Q: The target is the DUF4258 domain-containing protein from Micrococcus, and the binder is a nanobody. Both are numbered sequentially along the chains shown.
Target sequence: MRLILTKHVRDRLRERGITADEVHEVLTPHRVLQSRPGDGPGKAVYLVELPSGRRIEVVTAPPIADAPPSGRVRVVTAWVYGDTA
Starting nanobody, the first baseline: QVQLQESGGGSVQAGGSLTLSCAASGYTSNIDLMGWFRQAPGKENEGVAAIDVDFGWTTYADSVKGRFTISRDNAKDTVYLRMNSLKPEDTAIYYCASGDRSSDRGNTYDYWGQGTQVTVSS

A model of the two together, with the target as the first chain:
């Protein structure tokens, strides 16, 4: 699997103190805590935990399980999951 | 900045076939994904199928898998939904939609057509 992060996504993550390298490290099938479909076909949302302990949700297209033969999966966006504990 | 126009809707008997078209115009270079949604009377909007315009992969809702095929004309900003073995449950307004690779709201589709009616009689 090869994650594609555009400049726009990298900039948004950087504003939140999240690096592209952290996303590459944690967004793997065996590290996903939960997954759900996106609001439309061809997208999915993944809950993952960063090394810092922060949780984020990451949207991909296609879903990781449906990665094409090229292995390319685009990271569409990400946001911090509300973790108050 | 993107306009989507659906066509090809109509009435058909159960077991029949229809092909829908969706033509994109305007600033189409940012389209990354095109898909079809449908809304039956009194029901929520349901995703049906999508095709990635950069890499060509496709995906389908379970309810239409094996019966519907989405495709894209490589020379045009047009996608098609070929619907075979139609059932009365497929009766809905079908909407074309597209994602914008520059959008902040990435888990949704950004541009929508006006819809085309498909009616399947038993």
């Amino acid at each position: 699997m090869r994650l594609i992060l555009t400049k726009h996504v990298r900039d948004r993550l950087r504003e939140r103190g999240i690096t592209a390298d952290e996303v590459h490290e944690v967004l793997t099938p065996h590290r996903v805590l939960q997954s759900r479909p996106g609001d439309g076909p061809g997208k999915a949302v993944y809950l993952v935990e960063l090394p810092s302990g922060r949780r984020i949700e990451v949207v991909t297209a296609p879903p990781i399980a449906d990665a094409p033969p090229s292995g390319r999966v685009r990271v569409v966006t990400a946001w911090v999951y509300g973790d108050t504990a | 900045q993107v306009q989507l126009q659906e066509s090809g809707g109509g009435s058909v008997q159960a077991g029949g076939s229809l092909t829908l078209s969706c033509a994109a115009s305007g600033y189409t270079s940012n389209i990354d994904l095109m898909g079809w949604f449908r809304q039956a009377p009194g029901k929520e909007n349901e995703g049906v199928a999508a095709i990635d315009v950069d890499f060509g992969w496709t995906t389908y809702a379970d309810s239409v898998k094996g019966r519907f095929t989405i495709s894209r004309d490589n020379a045009k900003d047009t996608v098609y939904l070929r619907m075979n073995s139609l059932k009365p449950e497929d009766t809905a307004i079908y909407y074309c939609a597209s994602g914008d690779r520059s959008s902040d709201r990435g888990n949704t589709y950004d541009y929508w057509g006006q819809g085309t009616q498909v009616t399947v009689s038993s």
Every structure and outcome here is computed, read from a model's scoring of the interface, and none has been measured. Take L33F, in CDR1 of the nanobody. How does that variant fare?

A: It scores below the baseline, which stays as it is. In the baseline, the nanobody's L33 lies against the target's K43, its greasy side chain covering the long carbon stretch of the lysine. With F33 the model does not settle on a placement it trusts, so there are no new contacts to read. One inference is that the larger aromatic ring is harder to fit in the space leucine occupies.

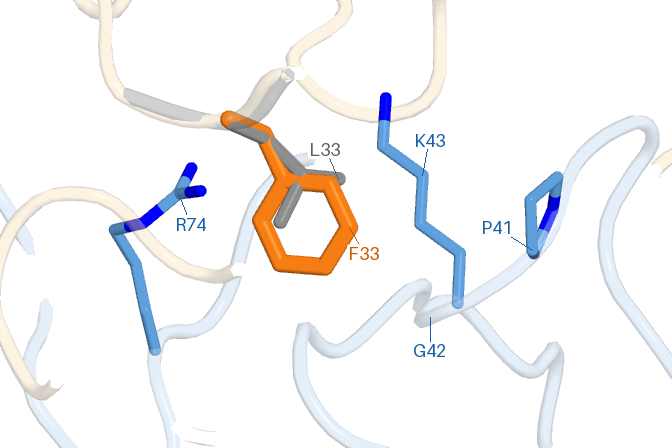
L33F, with the old side chain gray, the new one orange and target residues P41, G42, K43 and R74 blue, the variant being laid onto the earlier design's pose. Here and below, any dashes link polar atoms that lie close in one sampled model; the text goes by what most predictions agree on, which may be fewer bonds.

Q: Now W57Y, in CDR2. What changes when one aromatic residue replaces another?

A: The two come out about level in silico, and W57 stays in the baseline. The tryptophan covers the target's G42, A61, P62 and P68, a mostly nonpolar patch. Y57 keeps P62 and P68, gives up G42 and A61, and reaches G71 and R72 instead, where its side chain also hydrogen-bonds to the backbone of R72. Elsewhere, the backbone of the nanobody's D32 gains a hydrogen bond to R74. A fair inference is that the tyrosine's new polar contact makes up for the nonpolar contact it loses.

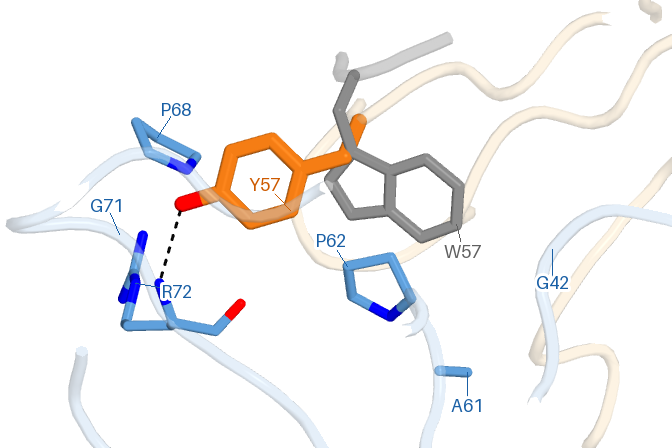
W57Y, shown with target residues G42, A61, P62, P68, G71 and R72.

Q: Consider T108V, in CDR3. Threonine and valine are close in size, but only threonine has a hydroxyl. What is the outcome?

A: This variant underperforms the baseline in silico, so T108 is kept. T108 sits against the target's D39, and its backbone hydrogen-bonds to K43. The model gives V108 no placement it is sure of, so neither contact can be confirmed in the variant. The likely reason is polarity: valine offers nothing polar to a charged aspartate.

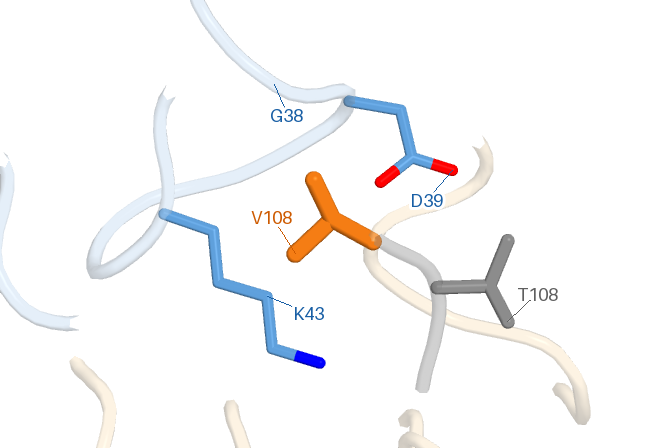
T108V, shown with target residues G38, D39 and K43.

Q: Next come three substitutions at once: D32L in CDR1, with G106W and Y109V in CDR3. Where does the variant land?

A: It is expected to be a weaker binder, and none of the three is carried forward. In the baseline, D32 forms a salt bridge with the target's R74. G106 makes only slight contact with K43, V59, V76 and T77. Y109 rests on G40 and P41, and its side chain hydrogen-bonds to the backbone of P41. None of the three new residues is placed with confidence. The variant puts the D32 salt bridge and the tyrosine's hydrogen bond at risk together, but it cannot show which substitution does the harm.

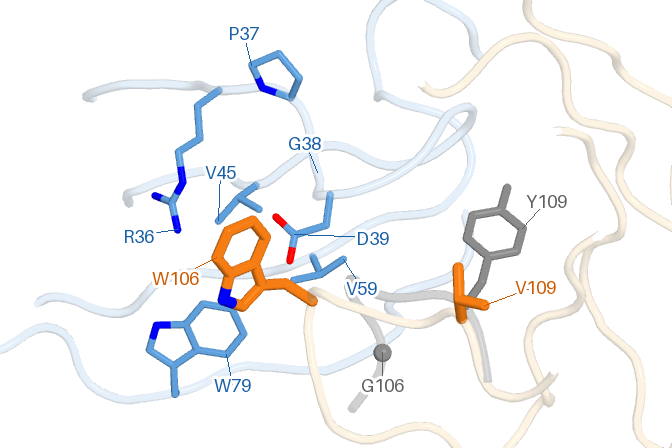
G106W and Y109V, laid onto the earlier design's pose, with target residues R36, P37, G38, D39, V45, V59 and W79.

Q: Back to position 108, this time with T108R. Does a long, positively charged side chain do any better than valine?

A: The modelled interface neither improves nor deteriorates to speak of, and T108 remains in the baseline. R108 still lies against D39, and its backbone keeps the hydrogen bond to K43. The nanobody's N107 also picks up contact with the target's W79. Opposite charge probably helps arginine sit beside D39, although K43 close by is positive too, which may be why nothing is gained overall.

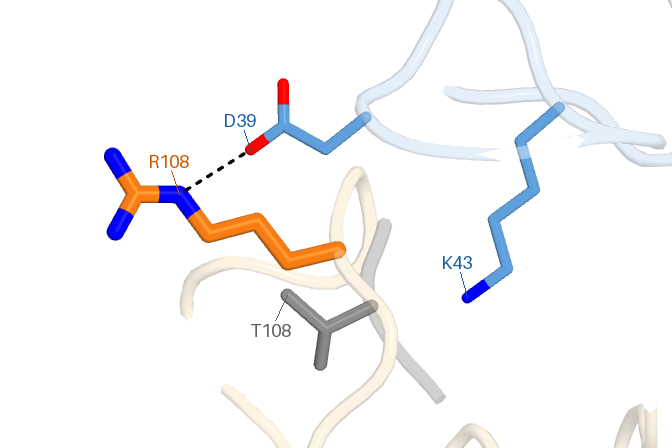
T108R, shown with target residues D39 and K43.

Q: In CDR2, T59L swaps a small polar side chain for a larger nonpolar one. What do the predictions say?

A: The variant scores above the baseline and replaces it, so L59 is carried forward. T59 touches the target's P41, whereas L59 is modelled against D66. The nanobody's R105 gains contact with W79, while the backbone of T108 loses its hydrogen bond to K43. An aspartate is not an obvious partner for leucine, so the listed contacts only partly explain the gain. The inference that fits best is that a larger nonpolar side chain suits this proline-lined area.

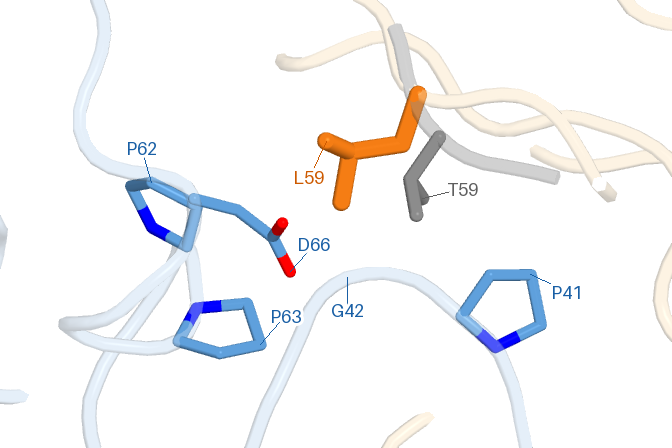
T59L, shown with target residues P41, G42, P62, P63 and D66.

Q: With L59 in place, try G106W alone. Can a tryptophan in CDR3 make use of the space beside a glycine?

A: Not by itself: the variant underperforms in silico, and G106 stays. The glycine only grazes V59 and W79 of the target. W106 spreads to R36 and V45 as well, yet every one of these contacts remains slight. The backbone of T108 recovers its hydrogen bond to K43, but R105 loses W79. A plausible reading is that so large a side chain costs more than it returns when it is not firmly packed.

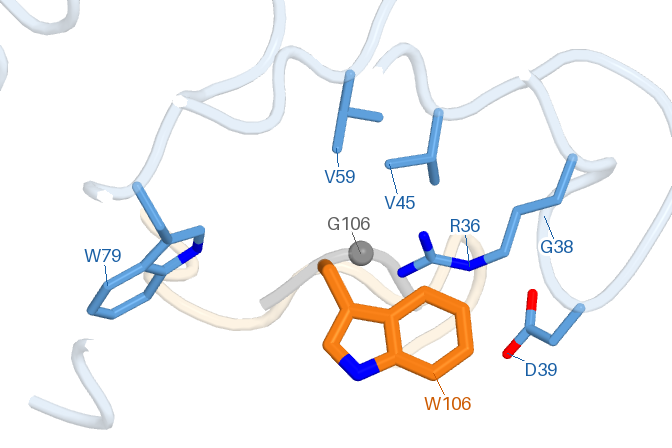
G106W, shown with target residues R36, G38, D39, V45, V59 and W79.

Q: Suppose G106W is combined with D32L in CDR1 and G99H in CDR3. What happens to the prediction?

A: The variant outperforms the baseline and takes its place, so L32, H99 and W106 are all carried forward. W106 now packs firmly on the target's R36, V45, V59 and W79, and its backbone pairs with that of D39. H99 adds contact and a hydrogen bond to K43, where G99 had no steady partner. L32 gives up the salt bridges D32 makes with K43 and R74, but still lies against R74. Since G106W alone scores lower, the gain seems to need at least one of its companions. Which one matters is not resolved.

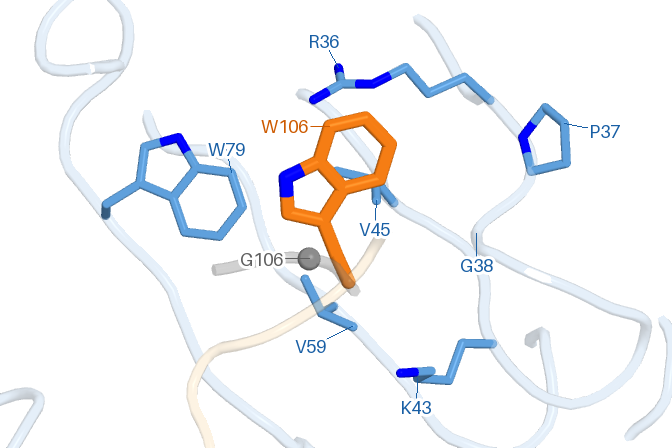
G106W, from the variant that also carries D32L and G99H, shown with target residues R36, P37, G38, K43, V45, V59 and W79.

Q: L33F can be tested again on this new baseline. Does the changed surrounding make room for phenylalanine?

A: The modelled interface deteriorates again, and L33 stays. This time F33 is placed, and it touches the same target residues as L33, namely K43 and A61. The contacts therefore do not explain the drop. Strain from the extra bulk is a possible cause, but only an inference.

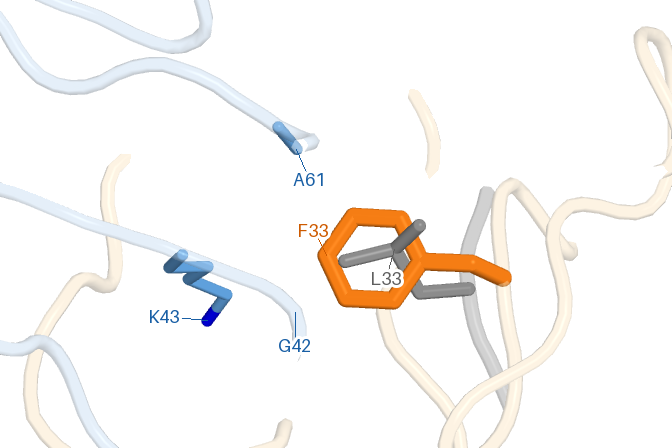
L33F, shown with target residues G42, K43 and A61.

Q: What about L33F together with L59T in CDR2 and Y109V in CDR3?

A: This variant falls far below the baseline, and nothing is carried forward. L33 lies on K43 and A61, L59 covers P41, P62 and D66, and Y109 now rests on K43. All three replacements lack a dependable placement. Nonpolar cover is probably lost at position 59, but the size of the fall cannot be assigned to any one substitution.

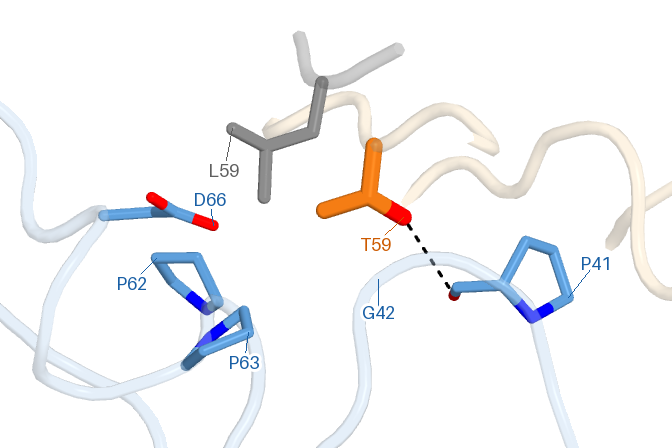
L59T, from the variant that also carries L33F and Y109V, shown with target residues P41, G42, P62, P63 and D66.

Q: Keep L33F and L59T, leave Y109 alone, and add T108Q in CDR3. Is the result different?

A: No, it is again expected to be a much weaker binder, and the baseline holds. In the baseline, the T108 backbone hydrogen-bonds to the target's K43, while L33 and L59 make the contacts just described. None of the three new side chains is confidently positioned. L33F and L59T are common to both large losses, which casts suspicion on that pair, but glutamine at 108 cannot be judged from this variant.

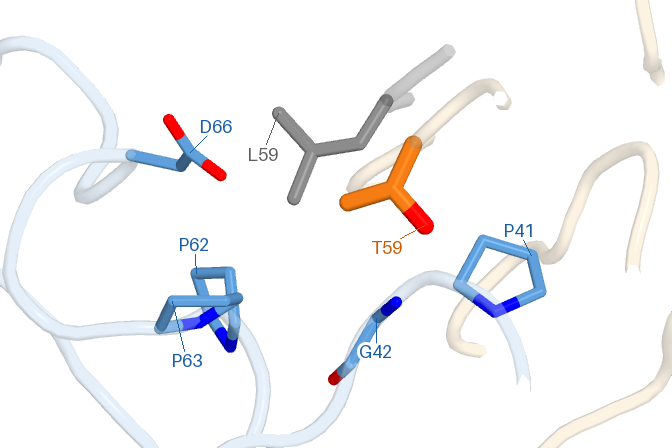
L59T, from the variant that also carries L33F and T108Q, shown with target residues P41, G42, P62, P63 and D66.

Q: L59V is a gentler change, keeping the side chain nonpolar but making it smaller. How does it compare?

A: It is roughly even with the baseline, so L59 is retained. V59 still covers the target's P41 and D66 but no longer reaches P62. Apparently a somewhat shorter side chain is tolerated here as long as it stays nonpolar.

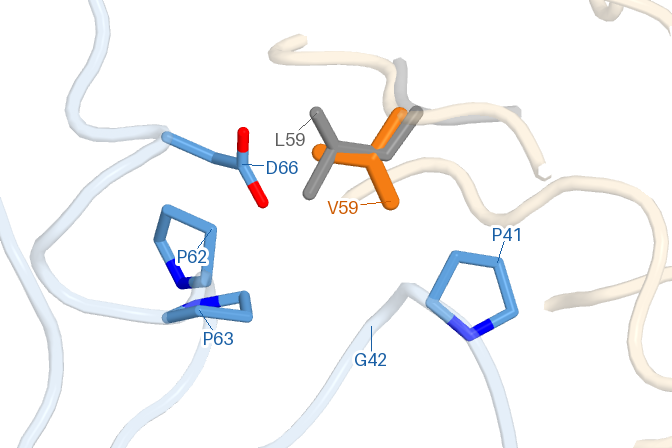
L59V, shown with target residues P41, G42, P62, P63 and D66.

Q: The same kind of trimming can be tried in CDR1, with L33V. What does the model predict there?

A: A far weaker binder, so L33 remains. L33 covers K43 and A61 of the target, and V33 has no placement the model trusts. Valine's smaller side chain may cover the lysine less well, but the contacts do not account for so large a drop.

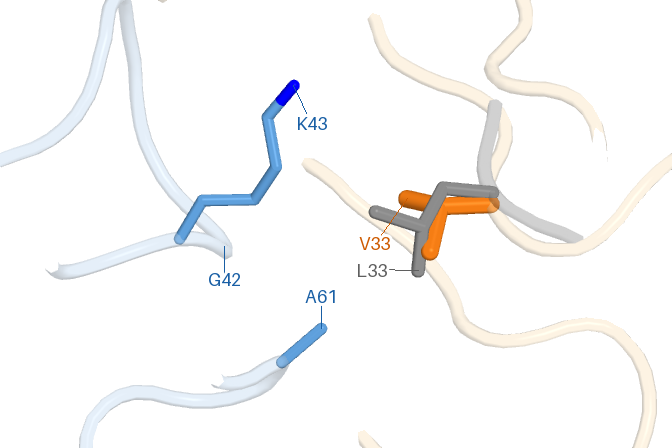
L33V, shown with target residues G42, K43 and A61.

Q: And L33D, which puts a negative charge at that position?

A: It scores about the same as the baseline, which is left unchanged. D33 trades the nonpolar contact with K43 and A61 for a salt bridge with K43. Other contacts shift too: H99 reaches V76, the S102 backbone bonds to H8 instead of R12, and Y109 gains a hydrogen bond to K43, while D104 loses its salt bridge with R16 and its hydrogen bond to T77. Opposite charge beside the lysine plausibly offsets what the leucine gave.

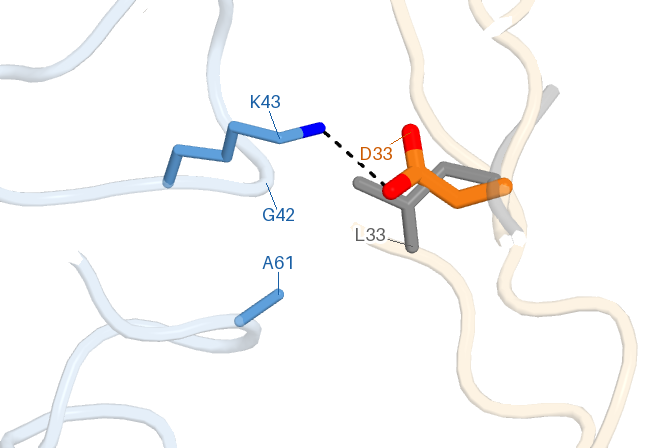
L33D, shown with target residues G42, K43 and A61.

Q: At the neighbouring CDR1 position, L32F replaces leucine with an aromatic ring. What is its effect?

A: The variant scores above the baseline and becomes the new one, carrying F32 forward. L32 touches only R74 of the target, and F32 covers both R74 and A61. Some contacts go in exchange: L33 leaves A61, F55 leaves R74 and D104 leaves T77. The likely benefit is the ring's broader nonpolar surface, which can also lie well against an arginine.

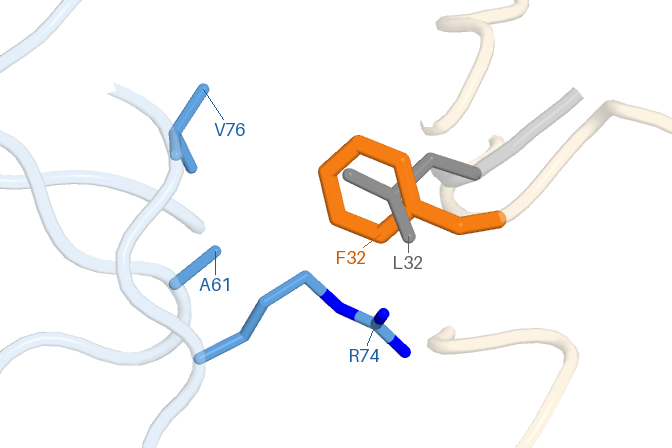
L32F, shown with target residues A61, R74 and V76.

Q: Finally for CDR2, take L59T alone, on the baseline that now has F32. What is the verdict?

A: The variant scores far below the baseline, and L59 stays. T59 keeps contact with P41 and its side chain hydrogen-bonds to that residue's backbone, but the contacts with P62 and D66 disappear. The inference is that one polar bond does not repay the lost nonpolar cover.

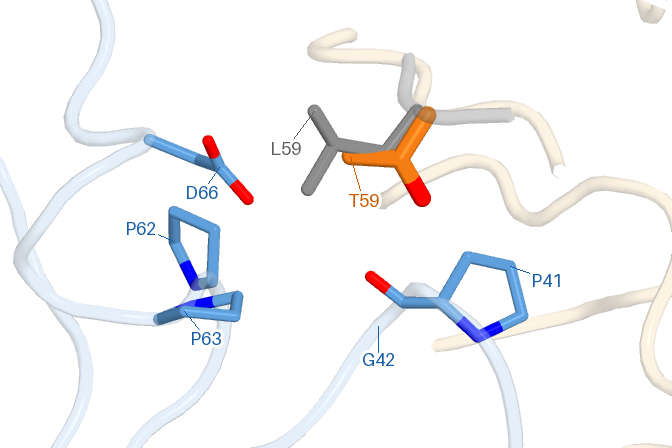
L59T, shown with target residues P41, G42, P62, P63 and D66.

Q: Which design stands as the overall best, and what does it contain?

A: It is the variant reached with L32F, which carries F32, L59, H99 and W106. It is predicted to be a far stronger binder than the starting nanobody, though the model is only moderately confident in its interface.
Final nanobody: QVQLQESGGGSVQAGGSLTLSCAASGYTSNIFLMGWFRQAPGKENEGVAAIDVDFGWTLYADSVKGRFTISRDNAKDTVYLRMNSLKPEDTAIYYCASHDRSSDRWNTYDYWGQGTQVTVSS

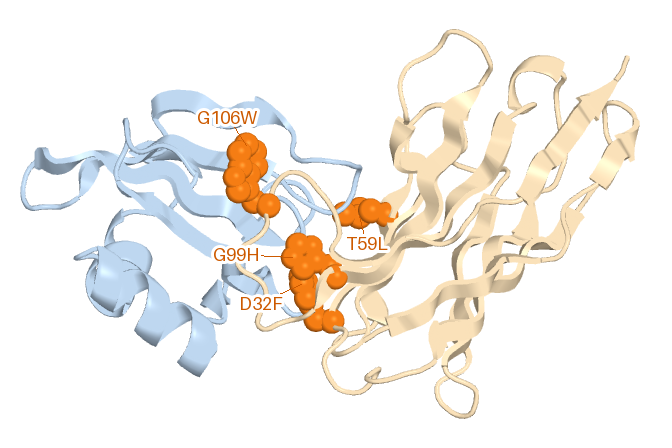
The whole final complex, with the target pale blue, the nanobody pale orange and the side chains that differ from the start as orange spheres.

Q: So what does this target want from a binder?

A: The predictions favor nonpolar side chains over its proline-lined surface. Position 59 should be leucine or valine, facing P41 and D66, and threonine is best avoided. Position 57 suits a large aromatic, with tryptophan and tyrosine about equal over P62 and P68.

Position 32 favors phenylalanine over leucine, against A61 and R74. The aspartate there was only ever replaced alongside other substitutions, so its own worth is unsettled. In the final model, D52 and D54 form salt bridges with R74, while R101 sits close to that arginine with the same charge, a spot where more positive charge looks unwise.

Position 33 faces K43 and accepts leucine or aspartate, while phenylalanine and valine are predicted to do worse. At 106, tryptophan can fill the patch around V45, V59 and W79, but it is favored only in company with the changes at 32 and 99, where histidine meets K43. At 108, beside D39, threonine and arginine do equally well and valine does not. Y109 is worth keeping as a precaution, since valine there appears only in losing combinations. D104 was never varied, but its salt bridges with R12 and R16 in the final model are a reason to keep its negative charge.